# Design review: a nanobody against RsfS

The target is ribosomal silencing factor RsfS from Pseudomonadota.

Target sequence: MNLDAAKAKTVISPDELHALIMTSLDEDKGEEIVSIPLAGKTSIADYMVVASGRSSRQVASMAQKMVERIKKAGRSAKVEGLTNADWVLVDAEDVIVHIFRPEVRTFYNLERMWSFGEDEKA

Starting nanobody, numbered sequentially along the chain: QLQLQESGPGLVKPSETLSLTCTVSGGSVSSSDYIWGWIRQPPGKGLEWIGHINDRGITNYNPSLENRVTISVDTSKNQFSLKLSSVTAADTAVYYCARGKLLLIIGPPGREDYRGQGTLVTVSS

Folding the sequences together gives this model.
């Protein structure tokens, strides 16, 4: 096992990145912002965050400003879906962010897939 | 080395049930990191999302199809399946099984990280 590569890239923590992302969405007037902690449930990320924007322009703007703020904090992110911007994915490794138009959010109903025992009964 | 292979009848009569199986090799349908889904492409049209299922058996379906669709997983055979009931000629399409990362998901076409080669299903008398 080689842990040295992991140490070379420490900038801000996953919790600090999560807080930056939540603040970014709030500052840009994101709606129905939901955060789902994933630690101990999946290895893909530590958090998933879901938010809505009222228009494709707002969805794209929220995503673009978020990526800029992540980059200024010394992290990177991949973004998908900016062209149509009815569903934009921001993959910041430790935090995965989905930004939707509300009708698209309802259409795919994805939060059911990501509900990890919040209803206690799985 | 993940491979997804669709199998099932290529011809289905109207009003009957279309039934397809996707066999997964080089990966596990039980992984909590992934979801498994079906998409289709009718002749001359774009790709259409049918639905997906996670490791816990929770499904989401395209609302236009949800009254006719069942997706299920058989962990003992490392397979997942599609049943589409009451088919008509409009259900003629190439059907693909697909995998997506759970948090990146299968939804709009092109978001899946693996897609099978596809199998044509024709609905005809």
């Amino acid at each position: 096992m080689n842990l040295d590569a992991a140490k070379a890239k420490t900038v801000i923590s996953p919790d600090e990145l999560h807080a930056l992302i939540m603040t970014s969405l709030d500052e840009d007037k994101g709606e129905e912002i939901v955060s789902i902690p994933l630690a101990g449930k999946t290895s893909i990320a530590d958090y998933m965050v879901v938010a809505s924007g009222r228009s494709s322009r707002q969805v794209a703007s929220m995503a673009q400003k978020m990526v800029e703020r992540i980059k200024k904090a010394g992290r990177s992110a991949k973004v998908e879906g900016l062209t149509n911007a009815d569903w934009v994915l921001v993959d910041a490794e430790d935090v995965i962010v989905h930004i939707f138009r509300p009708e698209v959010r309802t259409f795919y109903n994805l939060e059911r897939m990501w509900s990890f025992g919040e209803d206690e009964k799985a | 080395q993940l491979q997804l292979q669709e199998s099932g009848p290529g011809l289905v009569k109207p009003s009957e049930t279309l039934s397809l199986t996707c066999t997964v090799s080089g990966g596990s349908v039980s992984s909590s990191d992934y979801i498994w889904g079906w998409i289709r492409q009718p002749p001359g049209k774009g790709l259409e999302w049918i639905g997906h299922i996670n490791d816990r058996g929770i499904t989401n379906y395209n609302p236009s199809l949800e009254n006719r669709v069942t997706i299920s997983v058989d962990t003992s055979k490392n397979q997942f399946s599609l049943k589409l009931s009451s088919v008509t000629a409009a259900d003629t399409a190439v059907y693909y099984c697909a995998r997506g990362k759970l948090l990146l998901i299968i939804g709009p076409p092109g978001r899946e990280d693996y897609r099978g080669q596809g199998t044509l299903v024709t609905v005809s008398s």

All structures and binding effects described here are computed predictions, not measurements.

## G107P and R111G

Together, these CDR3 edits probably impair predicted binding. In the baseline, initially the starting nanobody, G107 only grazes the target, while R111 forms a salt bridge with target E80, rests on W87 and hydrogen-bonds to its backbone. Glycine cannot replace that side chain, but the candidate has no reliable pose, so the cause is uncertain.

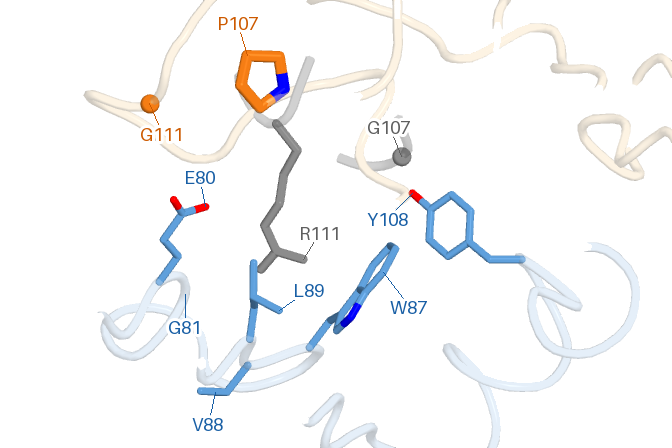
R111G and G107P overlaid on the baseline pose near target E80, W87 and Y108, with old side chains gray, new ones orange and target residues blue. The close-ups each come from a single predicted structure, whose polar contacts are dashed; the description keeps to bonds found in a majority of the models.

## H52I and R111V

This candidate's affinity is estimated to be lower than the baseline's. Binder H52, in CDR2, lies against target M113 before the edit, and valine at 111 has no charge to offer target E80. Losing the arginine again may matter, though the edits are paired and the new binding geometry is unresolved.

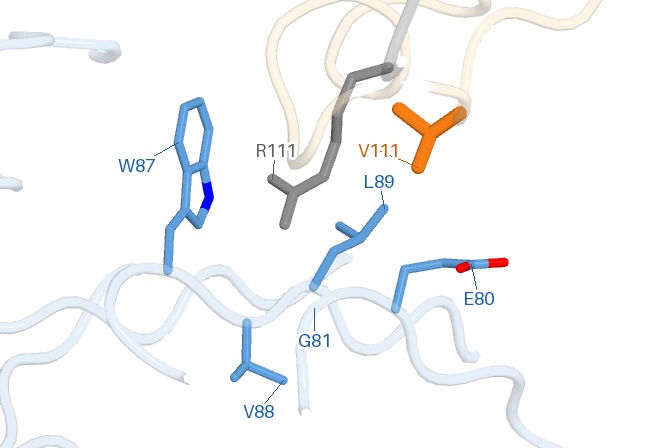
R111V beside target E80, W87 and L89.

## N54D and R56K

By prediction, this CDR2 candidate should bind far less tightly than the baseline. Binder N54 touches target M113, and R56 hydrogen-bonds to the backbone of target M113 and S115. Aspartate adds a negative charge and lysine lacks arginine's broad hydrogen-bonding group, either of which could hurt, but no trustworthy pose is available to check.

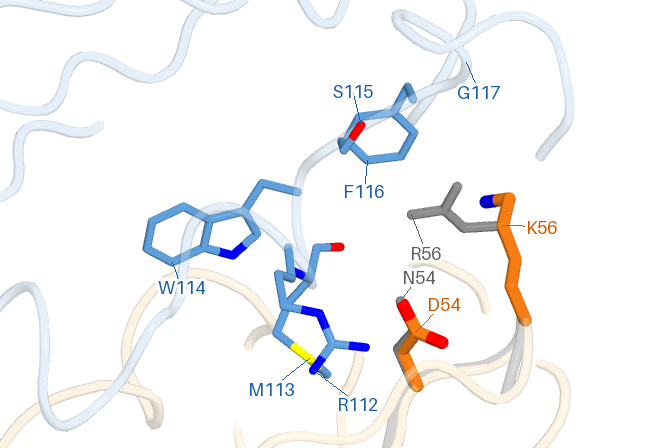
R56K and N54D overlaid on the baseline pose near target M113, W114 and S115.

## L102A and L104R

In the modelled complex, this CDR3 candidate binds far more favorably than the baseline, and both edits are carried forward. Binder L104 touched target L89 and I96; R104 keeps L89 and forms a salt bridge with D91. Binder A102 loses leucine's backbone hydrogen bond to target W114, but stays against that ring and also meets T42, as binder S32 and L103 now do.

Plausibly, alanine lets the loops settle closer while arginine suits an acidic rim beside a hydrophobic patch. Neither edit can take the credit alone.

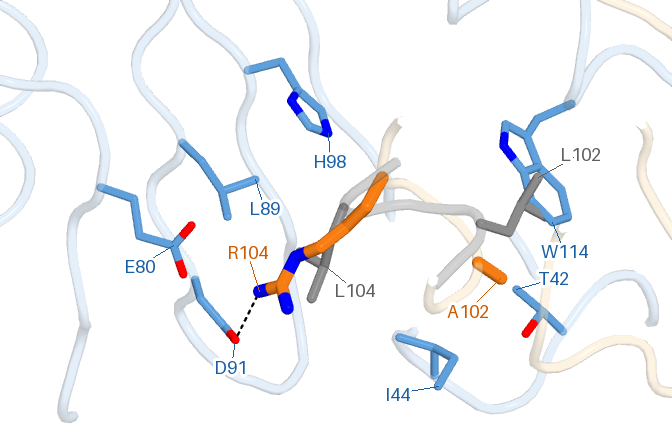
L104R and L102A among target T42, L89, D91 and W114.

## N60L and R104S

With N60L and R104S applied, predicted binding is reduced. In CDR2, leucine still touches target M113 but cannot make asparagine's hydrogen bonds to the backbone of target Y108 and N109. Serine at 104 hardly reaches the target and gives up the salt bridge with its D91. Either polar loss could contribute.

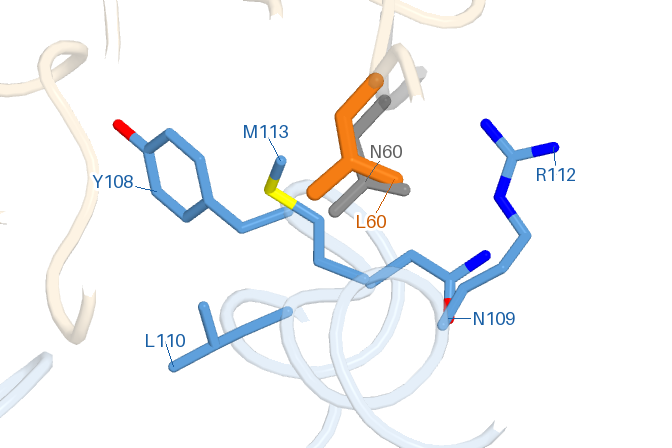
N60L beside target Y108, N109 and M113.

## D33W and A102Y

It seems from the predictions that this candidate binds much less strongly than the baseline. In CDR1, tryptophan keeps contact with target I44 but forfeits aspartate's hydrogen bonds to T42 and S43. Binder Y102 touches target I44 and W114 but no longer T42, which also parts from binder S32 and L103. The added bulk may hold this target loop away.

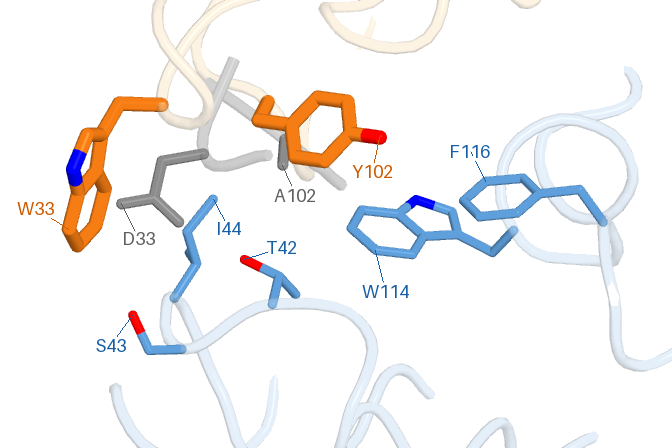
A102Y and D33W near target T42, S43, I44 and W114.

## T59H and A102W

These edits probably impair binding severely, according to the model. Position 59, in CDR2, bonds to target R112 through its own backbone, and histidine preserves that. Binder W102 adds contacts with target L38 and I44, yet binder L103 loses target T42, I105 loses target Y108, and R111 loses its salt bridge. The large ring appears to gain its contacts at its neighbors' expense.

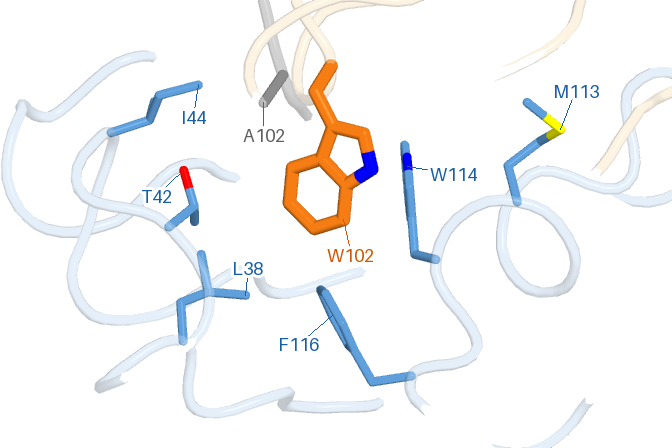
A102W among target L38, T42, I44 and W114.

## A102F and R104W

This candidate's affinity is estimated to be far below the baseline's. Binder F102 regains the backbone hydrogen bond to target W114 but exchanges T42 for M113. Binder W104 covers target L89, D91 and I96 without the salt bridge. Extra hydrophobic surface apparently does not repay those losses.

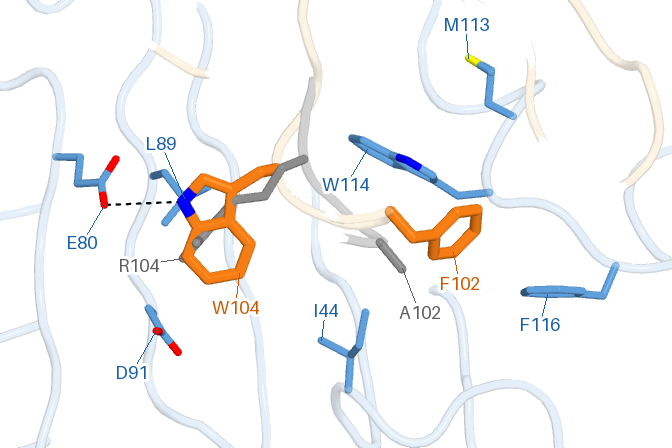
R104W and A102F near target L89, D91, M113 and W114.

## I58R and L103W

This candidate is expected to bind much less tightly than the baseline. Binder L103, in CDR3, nestles among target L38, T42, I44, M48, I96 and W114. Tryptophan retains only M48 and the backbone-mediated bond to target H98, suggesting it is too large for the pocket. In CDR2, arginine at 58 also gives up isoleucine's steady contact with target M113.

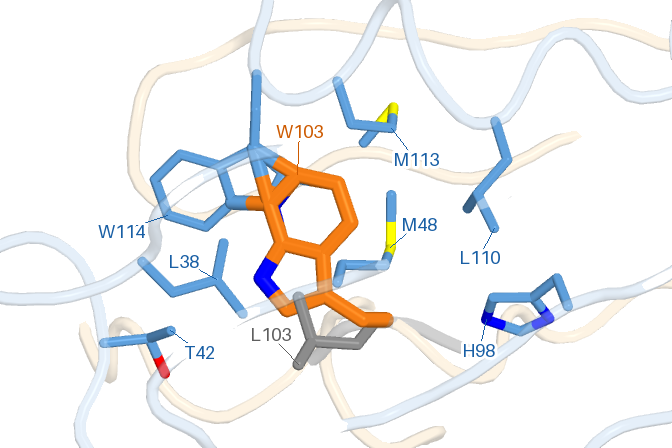
L103W near target L38, M48, H98 and W114.

## N54H and I105T

In the computed complex, this candidate binds less favorably than the baseline. Binder H54 touches target M113 and W114 but lacks asparagine's hydrogen bond to the M113 backbone. In CDR3, the smaller, more polar T105 keeps target W87 and loses Y108, so it may cover this aromatic surface less well.

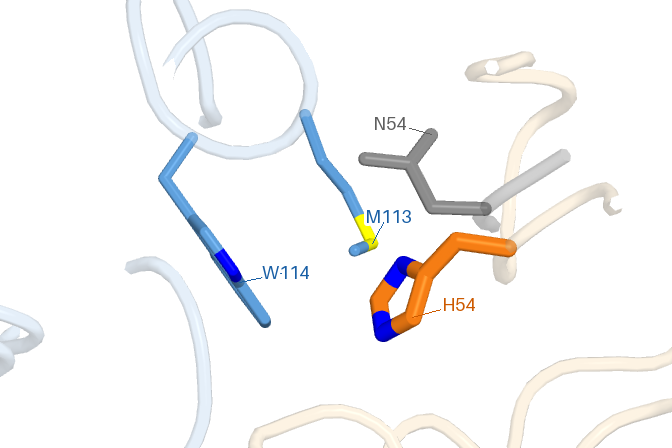
N54H beside target M113 and W114.

## S32T and D55H

With S32T and D55H applied, predicted binding is enhanced, and this candidate becomes the baseline. In CDR1, T32 makes the same backbone hydrogen bond to target T42 as serine did. In CDR2, D55 had no lasting contact, whereas H55 lies against target K41 and W114 and hydrogen-bonds to the K41 backbone. These new contacts are a plausible explanation, although histidine is not tested alone.

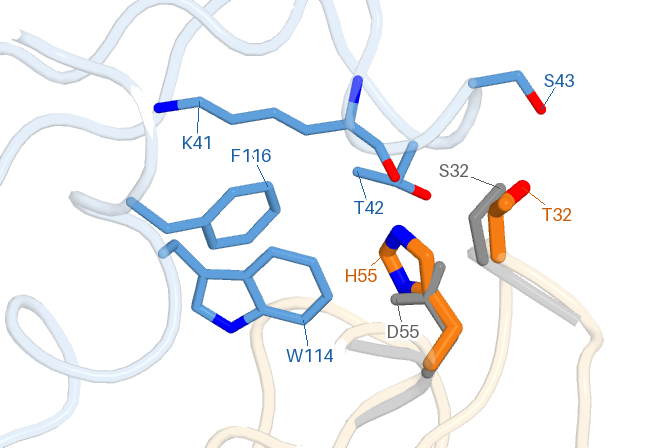
S32T and D55H near target K41, T42 and W114.

## R56W and A102M

As modelled, this candidate seems to bind far less strongly than the new baseline. Binder W56 extends arginine's contact with target F116 to K41 and W114, while M102 trades target T42 for M113. Binder T32 and D33 lose hydrogen bonds to target T42 and S43, respectively, hinting that a longer side chain at 102 unsettles CDR1.

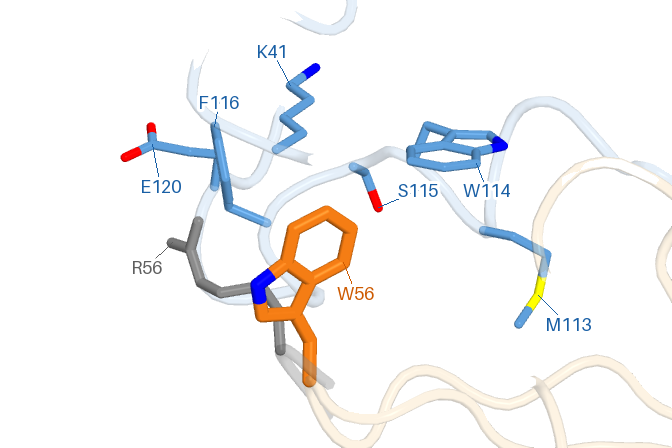
R56W beside target K41, W114 and F116.

## A102L and P109G

These CDR3 edits probably cause a large drop in predicted binding. Restored leucine at 102 meets target I44 and I96 instead of T42 and W114, and binder H55 loses its hydrogen bond. Glycine at 109 removes proline's contact with target W87 and may loosen the loop, so this is not a clean test of the reversion.

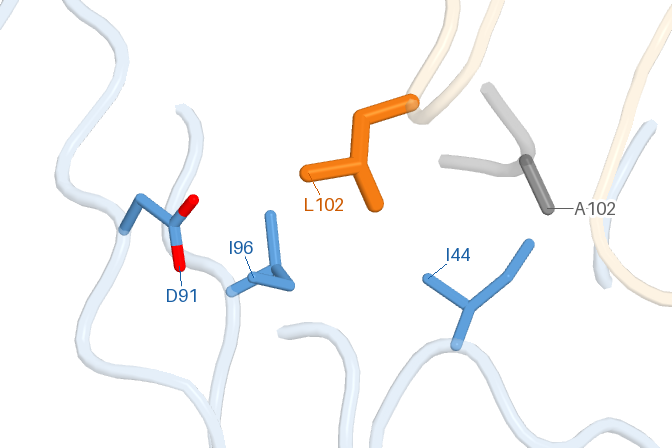
A102L near target I44, D91 and I96, with the baseline overlaid on the candidate's pose.

## D33G and N54S

Affinity for this candidate is estimated to be much lower than the baseline's. Glycine removes the binder carboxylate that hydrogen-bonds to target T42 and S43, and serine may be too short to reach the target M113 backbone as N54 does. The candidate cannot be placed with confidence, so this reading rests on the old contacts.

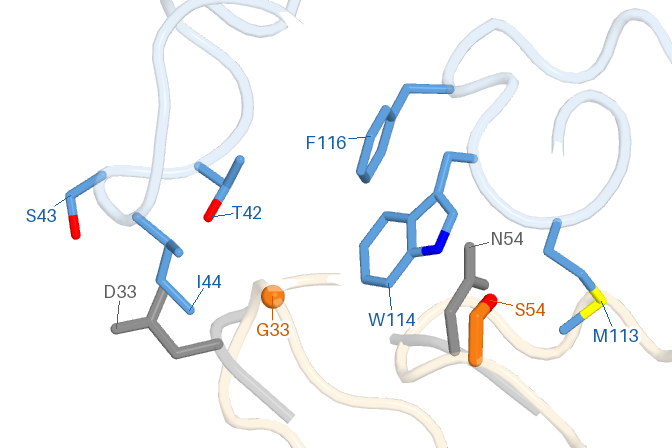
D33G and N54S near target T42, S43 and M113.

## I53M and P108F

By prediction, this candidate should bind about as well as the baseline, and it is not carried forward. Position 53, in CDR2, only brushes target M113 with either side chain. In CDR3, F108 rests on target W87 and Y108 but loses the backbone hydrogen bond that P108 made to the latter, perhaps an even exchange.

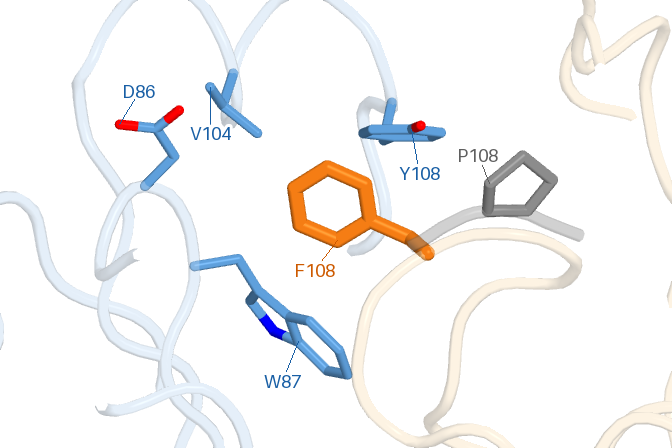
P108F beside target W87 and Y108.

## N60V and R104Y

With N60V and R104Y applied, computed binding is roughly maintained, and the baseline stays unchanged. Binder V60 replaces hydrogen bonds with packing against target N109, R112 and M113. Binder Y104 loses arginine's salt bridges with target E80 and D91, but keeps L89 and hydrogen-bonds to D91. Both edits may be tolerated, or one may offset the other.

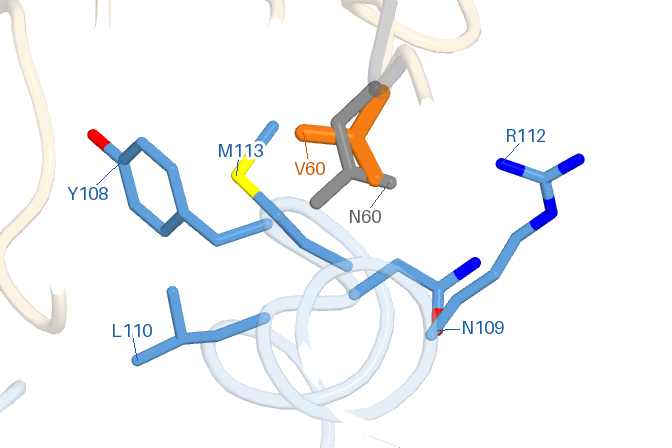
N60V near target N109, R112 and M113.

## The final design

The best design carries S32T, D55H, L102A and L104R. It is predicted to bind far better than the starting nanobody, and its interface is modelled with confidence.

Final sequence: QLQLQESGPGLVKPSETLSLTCTVSGGSVSSTDYIWGWIRQPPGKGLEWIGHINHRGITNYNPSLENRVTISVDTSKNQFSLKLSSVTAADTAVYYCARGKALRIIGPPGREDYRGQGTLVTVSS

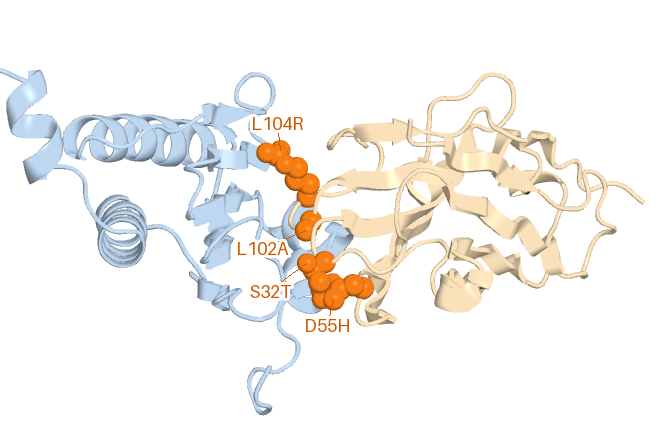
The final complex, with the target pale blue, the binder pale orange and the side chains that differ from the start as orange spheres.

## What RsfS wants from a binder

Because every edit came paired, preferences at single positions are inferences. In CDR3, the predictions favor a small alanine at 102 beside a leucine at 103 that fills the target's hydrophobic pocket. Position 104 suits a long side chain that lies on target L89 and offers D91 a polar tip: arginine, or possibly tyrosine. Binder I105 covers target W87 and Y108. Binder R111 looks worth retaining, although it makes no steady contact in the final complex.

In CDR1 and CDR2, the predictions favor well-placed hydrogen bonds: D33 to target T42 and S43, N54 to the target M113 backbone, and H55 to the target K41 backbone. Binder N60 bonds similarly to target Y108 and N109, though valine may serve. Binder positions 53 and 108 appear more tolerant.

The predictions disfavor stripping the polar anchors at 33 and 54, enlarging 103 and, most consistently, placing bulk at 102, even when the larger side chain touches more of the target.